Designing a minibinder against the iron-only hydrogenase system regulator from Thermotoga

Target sequence: MEGKILTPGEGIDGSIPPLPVSGEGDFVLEKRFYILTIVVEDRERAYRHVNELLHNFSEDILLRVGYPVREENMAIIFLVLKTDNDTIGALSGKLGQISGVRVKTVPLKR

Starting binder sequence: GKFYKEIIKLSSLPEEEDEEDFLPSFTVNENVIIEEVSYDSDELARVTFKVEDLKIKIELVKKGDNYYLILFVEQ

In silico complex, binder last:
């Protein structure tokens, strides 16, 4: 099966942002919108860890919406971010390592 | 524009609490405009945000014995 060929300055259709186009001396990732949906099922311990982690990305987060479901010991967090693919990968990966946390990441076309 | 929708079914919600218990909490930076905050006696809560050219709506909806938290995003 032939794989996709990616070149600088060319995007691929889909949910993955294209490689940034920059001069050969610098590699600059383009910023785009991402939606993160975070479900925290161990609210007492995992939620504190999630909050600490999100604080480290506060400059990239445009909107945070939280909905605690106290009777289920659960919280739901929606995030809107405008950032680059490396940053989203780091955030998503770190969130996914937290026990009791599920995360879904959706890039928007813009 | 592009349309994105996510639905999360909730098992229970405190219905006897203050009306504020039905609204999502939110934190916005300077680039976010809040366009609507409302709730109904039918246990519908809605908050709408504009983030640049995105329109983001979050709804809590009761249908029968179930509650749904719904995220809409339009570009």
């Amino acid at each position: 099966m032939e794989g996709k060929i990616l070149t600088p300055g060319e995007g691929i259709d889909g949910s993955i942002p294209p490689l940034p186009v920059s001069g050969e001396g610098d590699f600059v990732l383009e910023k785009r919108f991402y939606i993160l949906t975070i479900v925290v099922e161990d609210r007492e311990r995992a939620y504190r860890h999630v909050n600490e982690l999100l604080h480290n990305f506060s400059e990239d987060i445009l909107l945070r919406v939280g909905y605690p479901v106290r009777e289920e010991n659960m919280a739901i967090i929606f995030l809107v971010l405008k950032t680059d693919n490396d940053t989203i990968g780091a955030l998503s990966g770190k969130l996914g390592q937290i026990s009791g946390v599920r995360v879904k990441t959706v890039p928007l076309k813009r | 524009g592009k349309f994105y929708k996510e639905i999360i079914k909730l098992s229970s919600l405190p219905e006897e609490e203050d009306e504020e218990d039905f609204l999502p909490s939110f934190t916005v930076n300077e680039n976010v405009i809040i366009e609507e905050v409302s709730y109904d006696s039918d246990e519908l809560a809605r908050v709408t945000f504009k983030v640049e050219d995105l329109k983001i709506k979050i709804e809590l909806v009761k249908k029968g014995d179930n509650y749904y938290l719904i995220l809409f995003v339009e570009q």

Every structure here was a computer model, and every binding outcome a prediction drawn from such models rather than a measurement.

Round 1 introduced S11V, L69K and L71D into the starting binder, the first parent. As a result, predicted affinity fell sharply. Binder L69 had packed against target Y67, I76 and F78, and L71 against target F78, while S11 only grazed target E72. The variant could not be placed reliably on the target. Burying charges against a hydrophobic patch is costly and was a plausible cause, though the three mutations could not be judged separately.

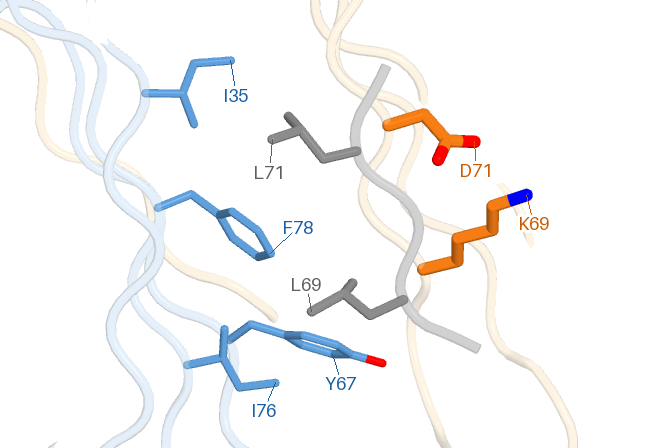
L69K and L71D near target I35, Y67, I76 and F78, with old side chains in gray, new ones in orange and target residues in blue. These views use one predicted model apiece and draw its polar contacts as dashes; only those that persist from model to model count as bonds in the text.

Round 2 tested F49S. This variant was predicted to bind less well than the parent. The phenylalanine, on the binder's fourth strand, had covered target L63 and V65, whereas serine scarcely reached L63. Binder E6 also lost its hydrogen bond to target T37, and binder P24 its contact with target V65. The small polar side chain probably left a gap in the packing.

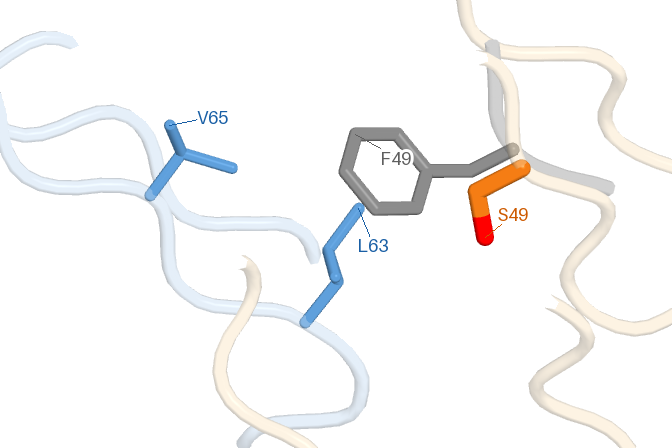
F49S beside target L63 and V65.

Round 3 tried L13W in a binder loop. Predicted affinity afterwards was about unchanged. Leucine had made no lasting contact, and tryptophan only brushed target E71, so the extra bulk apparently found little to pack against. The parent was retained.

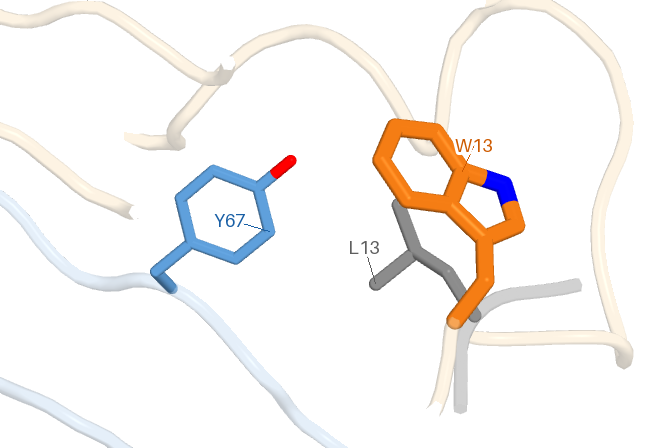
L13W with target Y67.

Round 4 combined F26Q, L60I and L71M. Together they caused a large drop in predicted affinity, and no dependable complex emerged. Binder F26, L60 and L71 had rested on target V65, Y67 and F78, respectively. Replacing an aromatic ring with a polar amide was the biggest chemical change, but the two milder swaps could also have spoiled the fit.

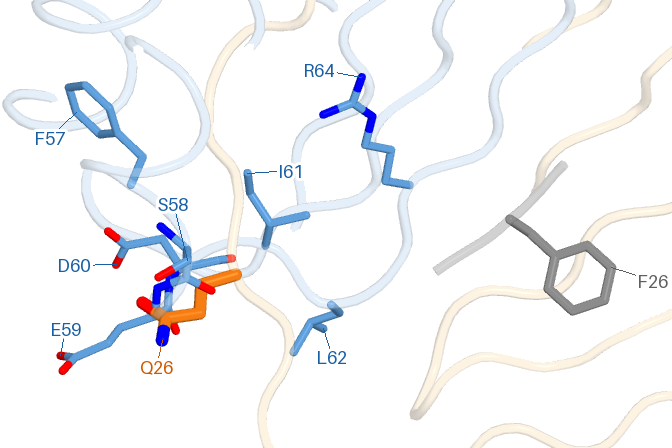
F26Q, overlaid on the parent's pose, with target residues F57 through L62 and R64.

Round 5 made Q75F at the binder's C-terminus. The variant was predicted to bind more tightly and became the parent. Glutamine had packed on target L108; phenylalanine kept that contact and added target R110, while binder K2 gained a hydrogen bond to the backbone of target K109. An aromatic ring can lie against both leucine and arginine, which may have helped in this parent.

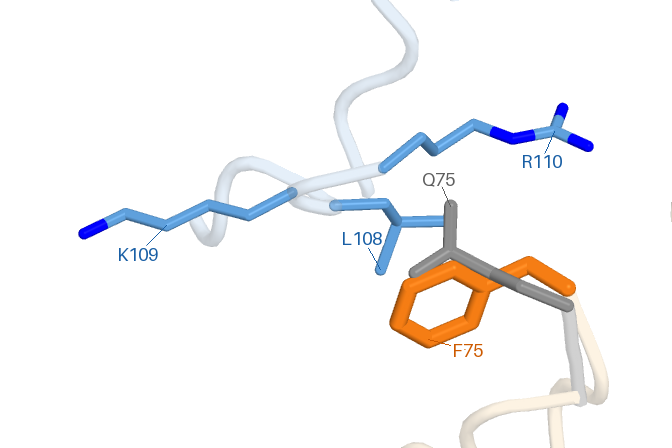
Q75F beside target L108, K109 and R110.

Round 6 paired T27E with E52G. Predicted affinity was greatly reduced, and the model settled on no trustworthy arrangement. Binder T27 had formed a backbone hydrogen bond with target R64, which needs no particular side chain. Binder E52 had packed on target F33 and formed a salt bridge with target K82, and glycine could do neither. That loss was a likely contributor, though T27E could not be excluded.

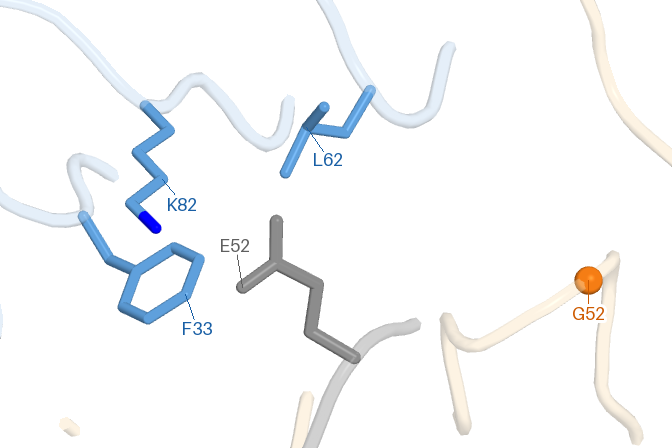
E52G, overlaid on the parent's pose, near target F33, L62 and K82.

Round 7 brought in T27W, L54M and V73A. As a result, predicted affinity increased, and all three were carried forward. Binder W27, on the second strand, kept the backbone bond to target R64 and added packing on target I61. Binder M54 touched target F33 and L108, as leucine had. At binder position 73, alanine gave up valine's contact with target I35 and barely met target L108. Binder E6 also formed a salt bridge with target K104. The tryptophan's added hydrophobic contact offered one explanation, but no mutation was tested alone.

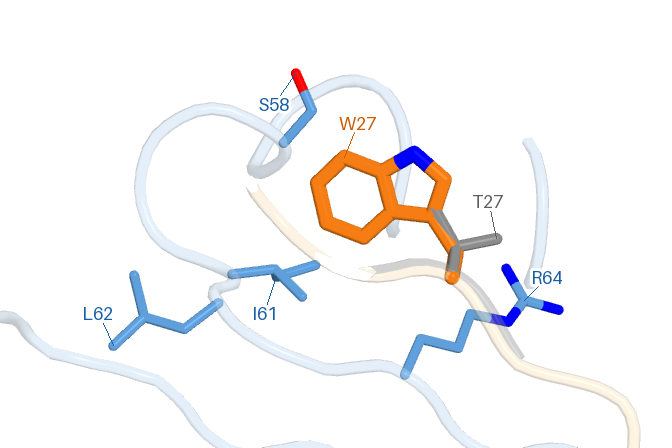
T27W with target S58, I61, L62 and R64.

Round 8 tested E17Q, I56Y and L71Y. The variant was expected to bind far more weakly, and its position on the target was uncertain. Binder E17 had no regular contact, but I56 had packed on target L63 and V80, and L71 on target I35 and F78. Two bulky tyrosines may have overfilled spaces suited to aliphatic side chains.

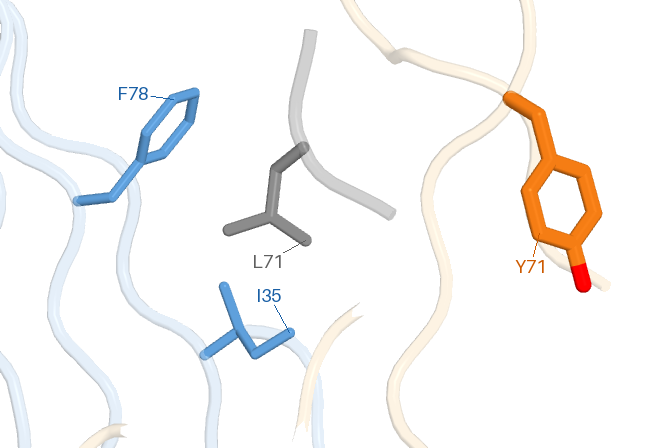
L71Y, overlaid on the parent's pose, near target I35 and F78.

Round 9 combined T48K with F75Q, restoring the original last residue. Predicted affinity improved, and this variant became the parent. Neither threonine nor lysine at binder position 48 made steady contact with the target. Binder F75 had by then touched target L108, K109 and R110, whereas glutamine touched only K109, and binder K2 lost its hydrogen bond to that residue. The contacts did not explain the gain. Either T48K acted indirectly, or the value of F75 depended on the surrounding sequence.

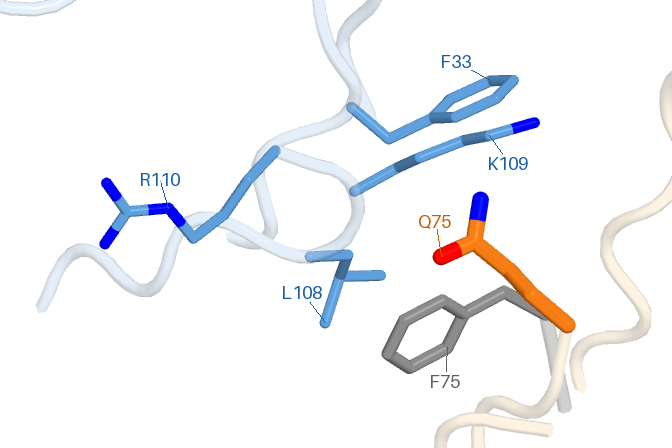
F75Q with target F33, L108, K109 and R110.

Round 10 introduced L10N, V32L and I56A. Predicted affinity consequently dropped steeply, with no reliable binding mode. Binder L10 had packed on target Y67, V32 on target L62, and I56 on target L63 and V80. A polar asparagine, a larger leucine and a much smaller alanine each altered a hydrophobic contact, so the blame could not be assigned.

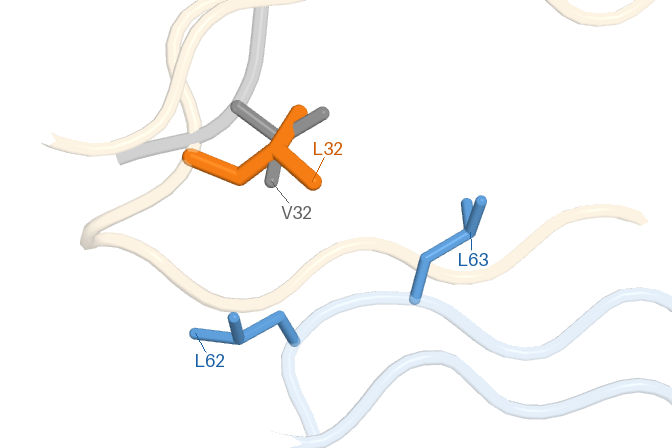
V32L beside target L62 and L63.

Round 11 tried S11T with L69H. This variant was predicted to bind much worse and could not be docked with confidence. In this parent, binder S11 hydrogen-bonded to target E72 through both backbone and side chain. Threonine kept a hydroxyl, so suspicion fell more on the polar histidine, which replaced a leucine seated against target Y67, I76 and F78.

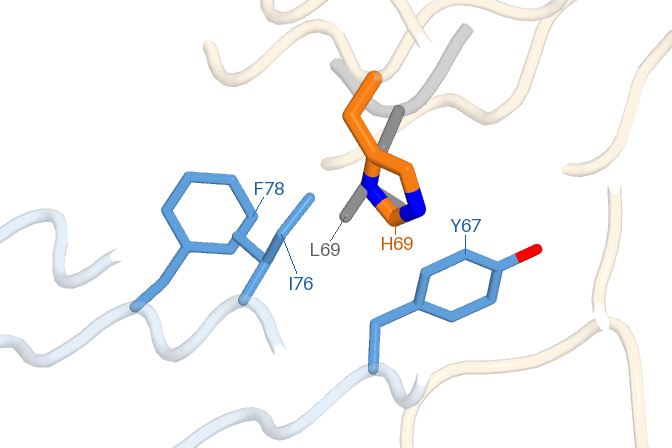
L69H near target Y67, I76 and F78.

Round 12 paired E15K with L71T. Predicted affinity was far lower, and the modelled complex was unconvincing. Binder E15 had lain against the like-charged target E71, so lysine might have relieved a repulsion. Any such benefit was perhaps outweighed by putting a shorter, more polar threonine where binder L71 had covered target I35 and F78.

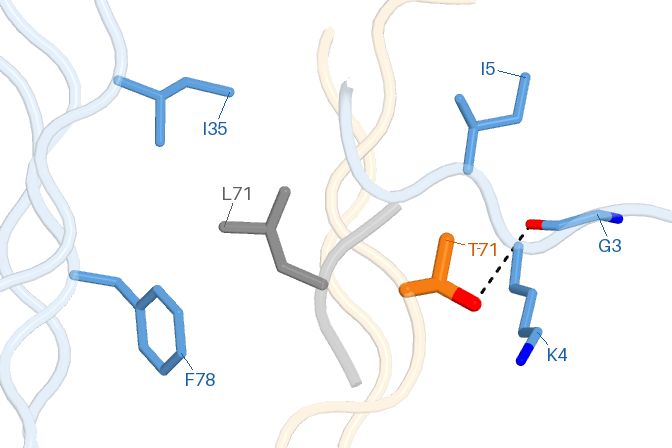
L71T with target G3, K4, I5, I35 and F78.

Round 13 combined L69K and L71Q. As a result, predicted affinity decreased greatly, and no credible placement was found. These neighbors on the binder's sixth strand had together covered target I35, Y67, I76 and F78. Making both polar probably removed much of the reward for burying that surface.

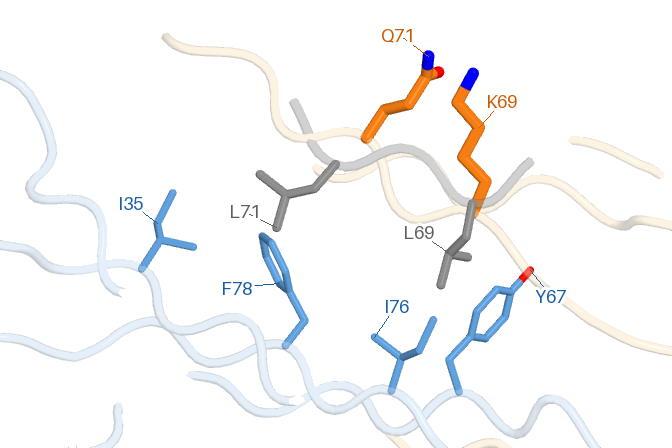
L69K and L71Q near target I35, Y67, I76 and F78.

Round 14 tested I58E alone. The variant was predicted to bind far less well, and its orientation was left unresolved. The isoleucine, on the binder's fifth strand, had packed on target V65 and F78. A carboxylate there would likely have had to shed its water without finding a charged partner.

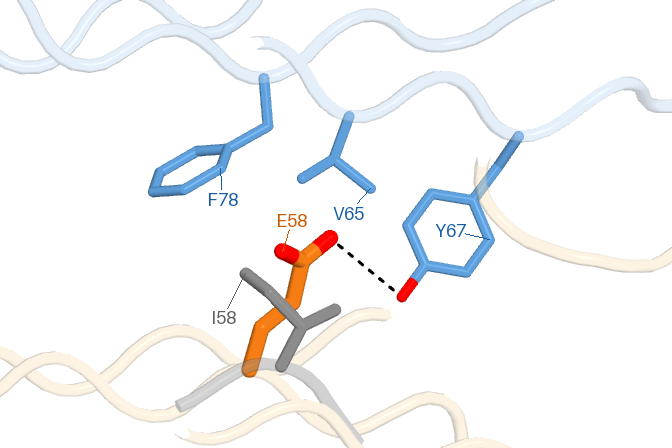
I58E near target V65, Y67 and F78.

Round 15 made L69K by itself. Predicted affinity was severely reduced, again without a dependable complex. Lysine was therefore enough to disrupt the modelled interface, presumably because its charge was ill suited to target Y67, I76 and F78, where leucine had packed. It might also have accounted for rounds 1 and 13, which thus said little about binder position 71.

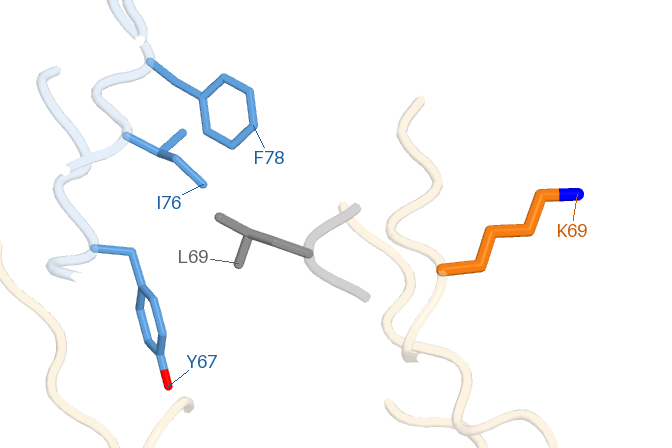
L69K, overlaid on the parent's pose, with target Y67, I76 and F78.

Round 16 tried M54Y. The mutation lowered predicted affinity substantially and left the binder without a well-defined seat. Leucine and methionine at this binder position had both packed on target F33 and L108. Tyrosine's rigid, hydroxyl-bearing ring was probably too bulky or too polar for that space.

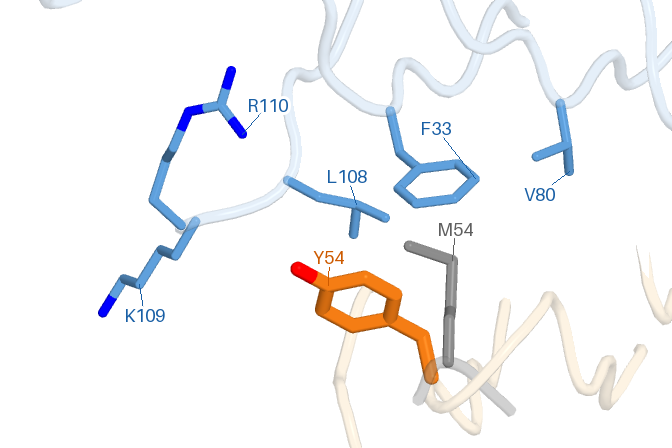
M54Y with target F33, V80, L108, K109 and R110.

The best design overall came from round 9 and differed from the start by T27W, T48K, L54M and V73A. It was predicted to bind far better than the starting binder, with a confidently modelled interface.

Final binder sequence: GKFYKEIIKLSSLPEEEDEEDFLPSFWVNENVIIEEVSYDSDELARVKFKVEDMKIKIELVKKGDNYYLILFAEQ

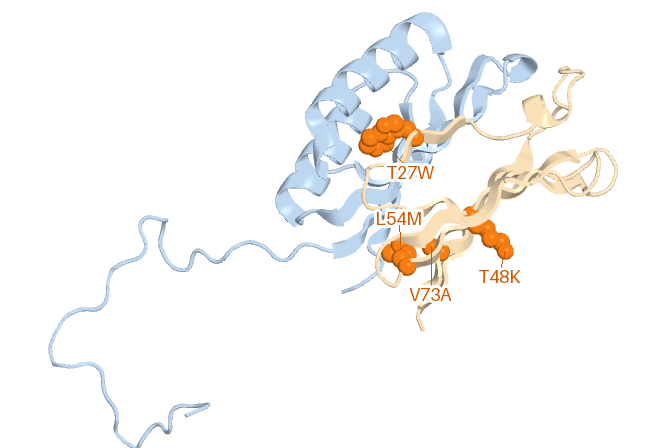
The final complex, with the target in pale blue, the binder in pale orange and side chains that differ from the start as orange spheres.

For this target, the predictions favored a well-fitted hydrophobic face over its strands. Single mutations supported keeping a large nonpolar residue at binder position 49 against target L63 and V65, and aliphatic residues at binder positions 58 and 69 against target V65, Y67, I76 and F78. Binder position 54 accommodated leucine or methionine against target F33 and L108. Binder F26, I56 and L71 also looked worth keeping, although they were only ever changed alongside other residues.

Around that face, the favored design paired the backbones of binder S25, W27 and N29 with target G66, R64 and L62, and packed W27 on target I61. It also kept an acid at binder position 52 for target K82, and hydrogen bonds from binder S11 and S12 to target E72. Binder position 13 tolerated extra bulk, and position 75 showed no consistent preference. What the predictions argued against most was placing charged or polar side chains on the hydrophobic face, or markedly changing the size of those already packed there.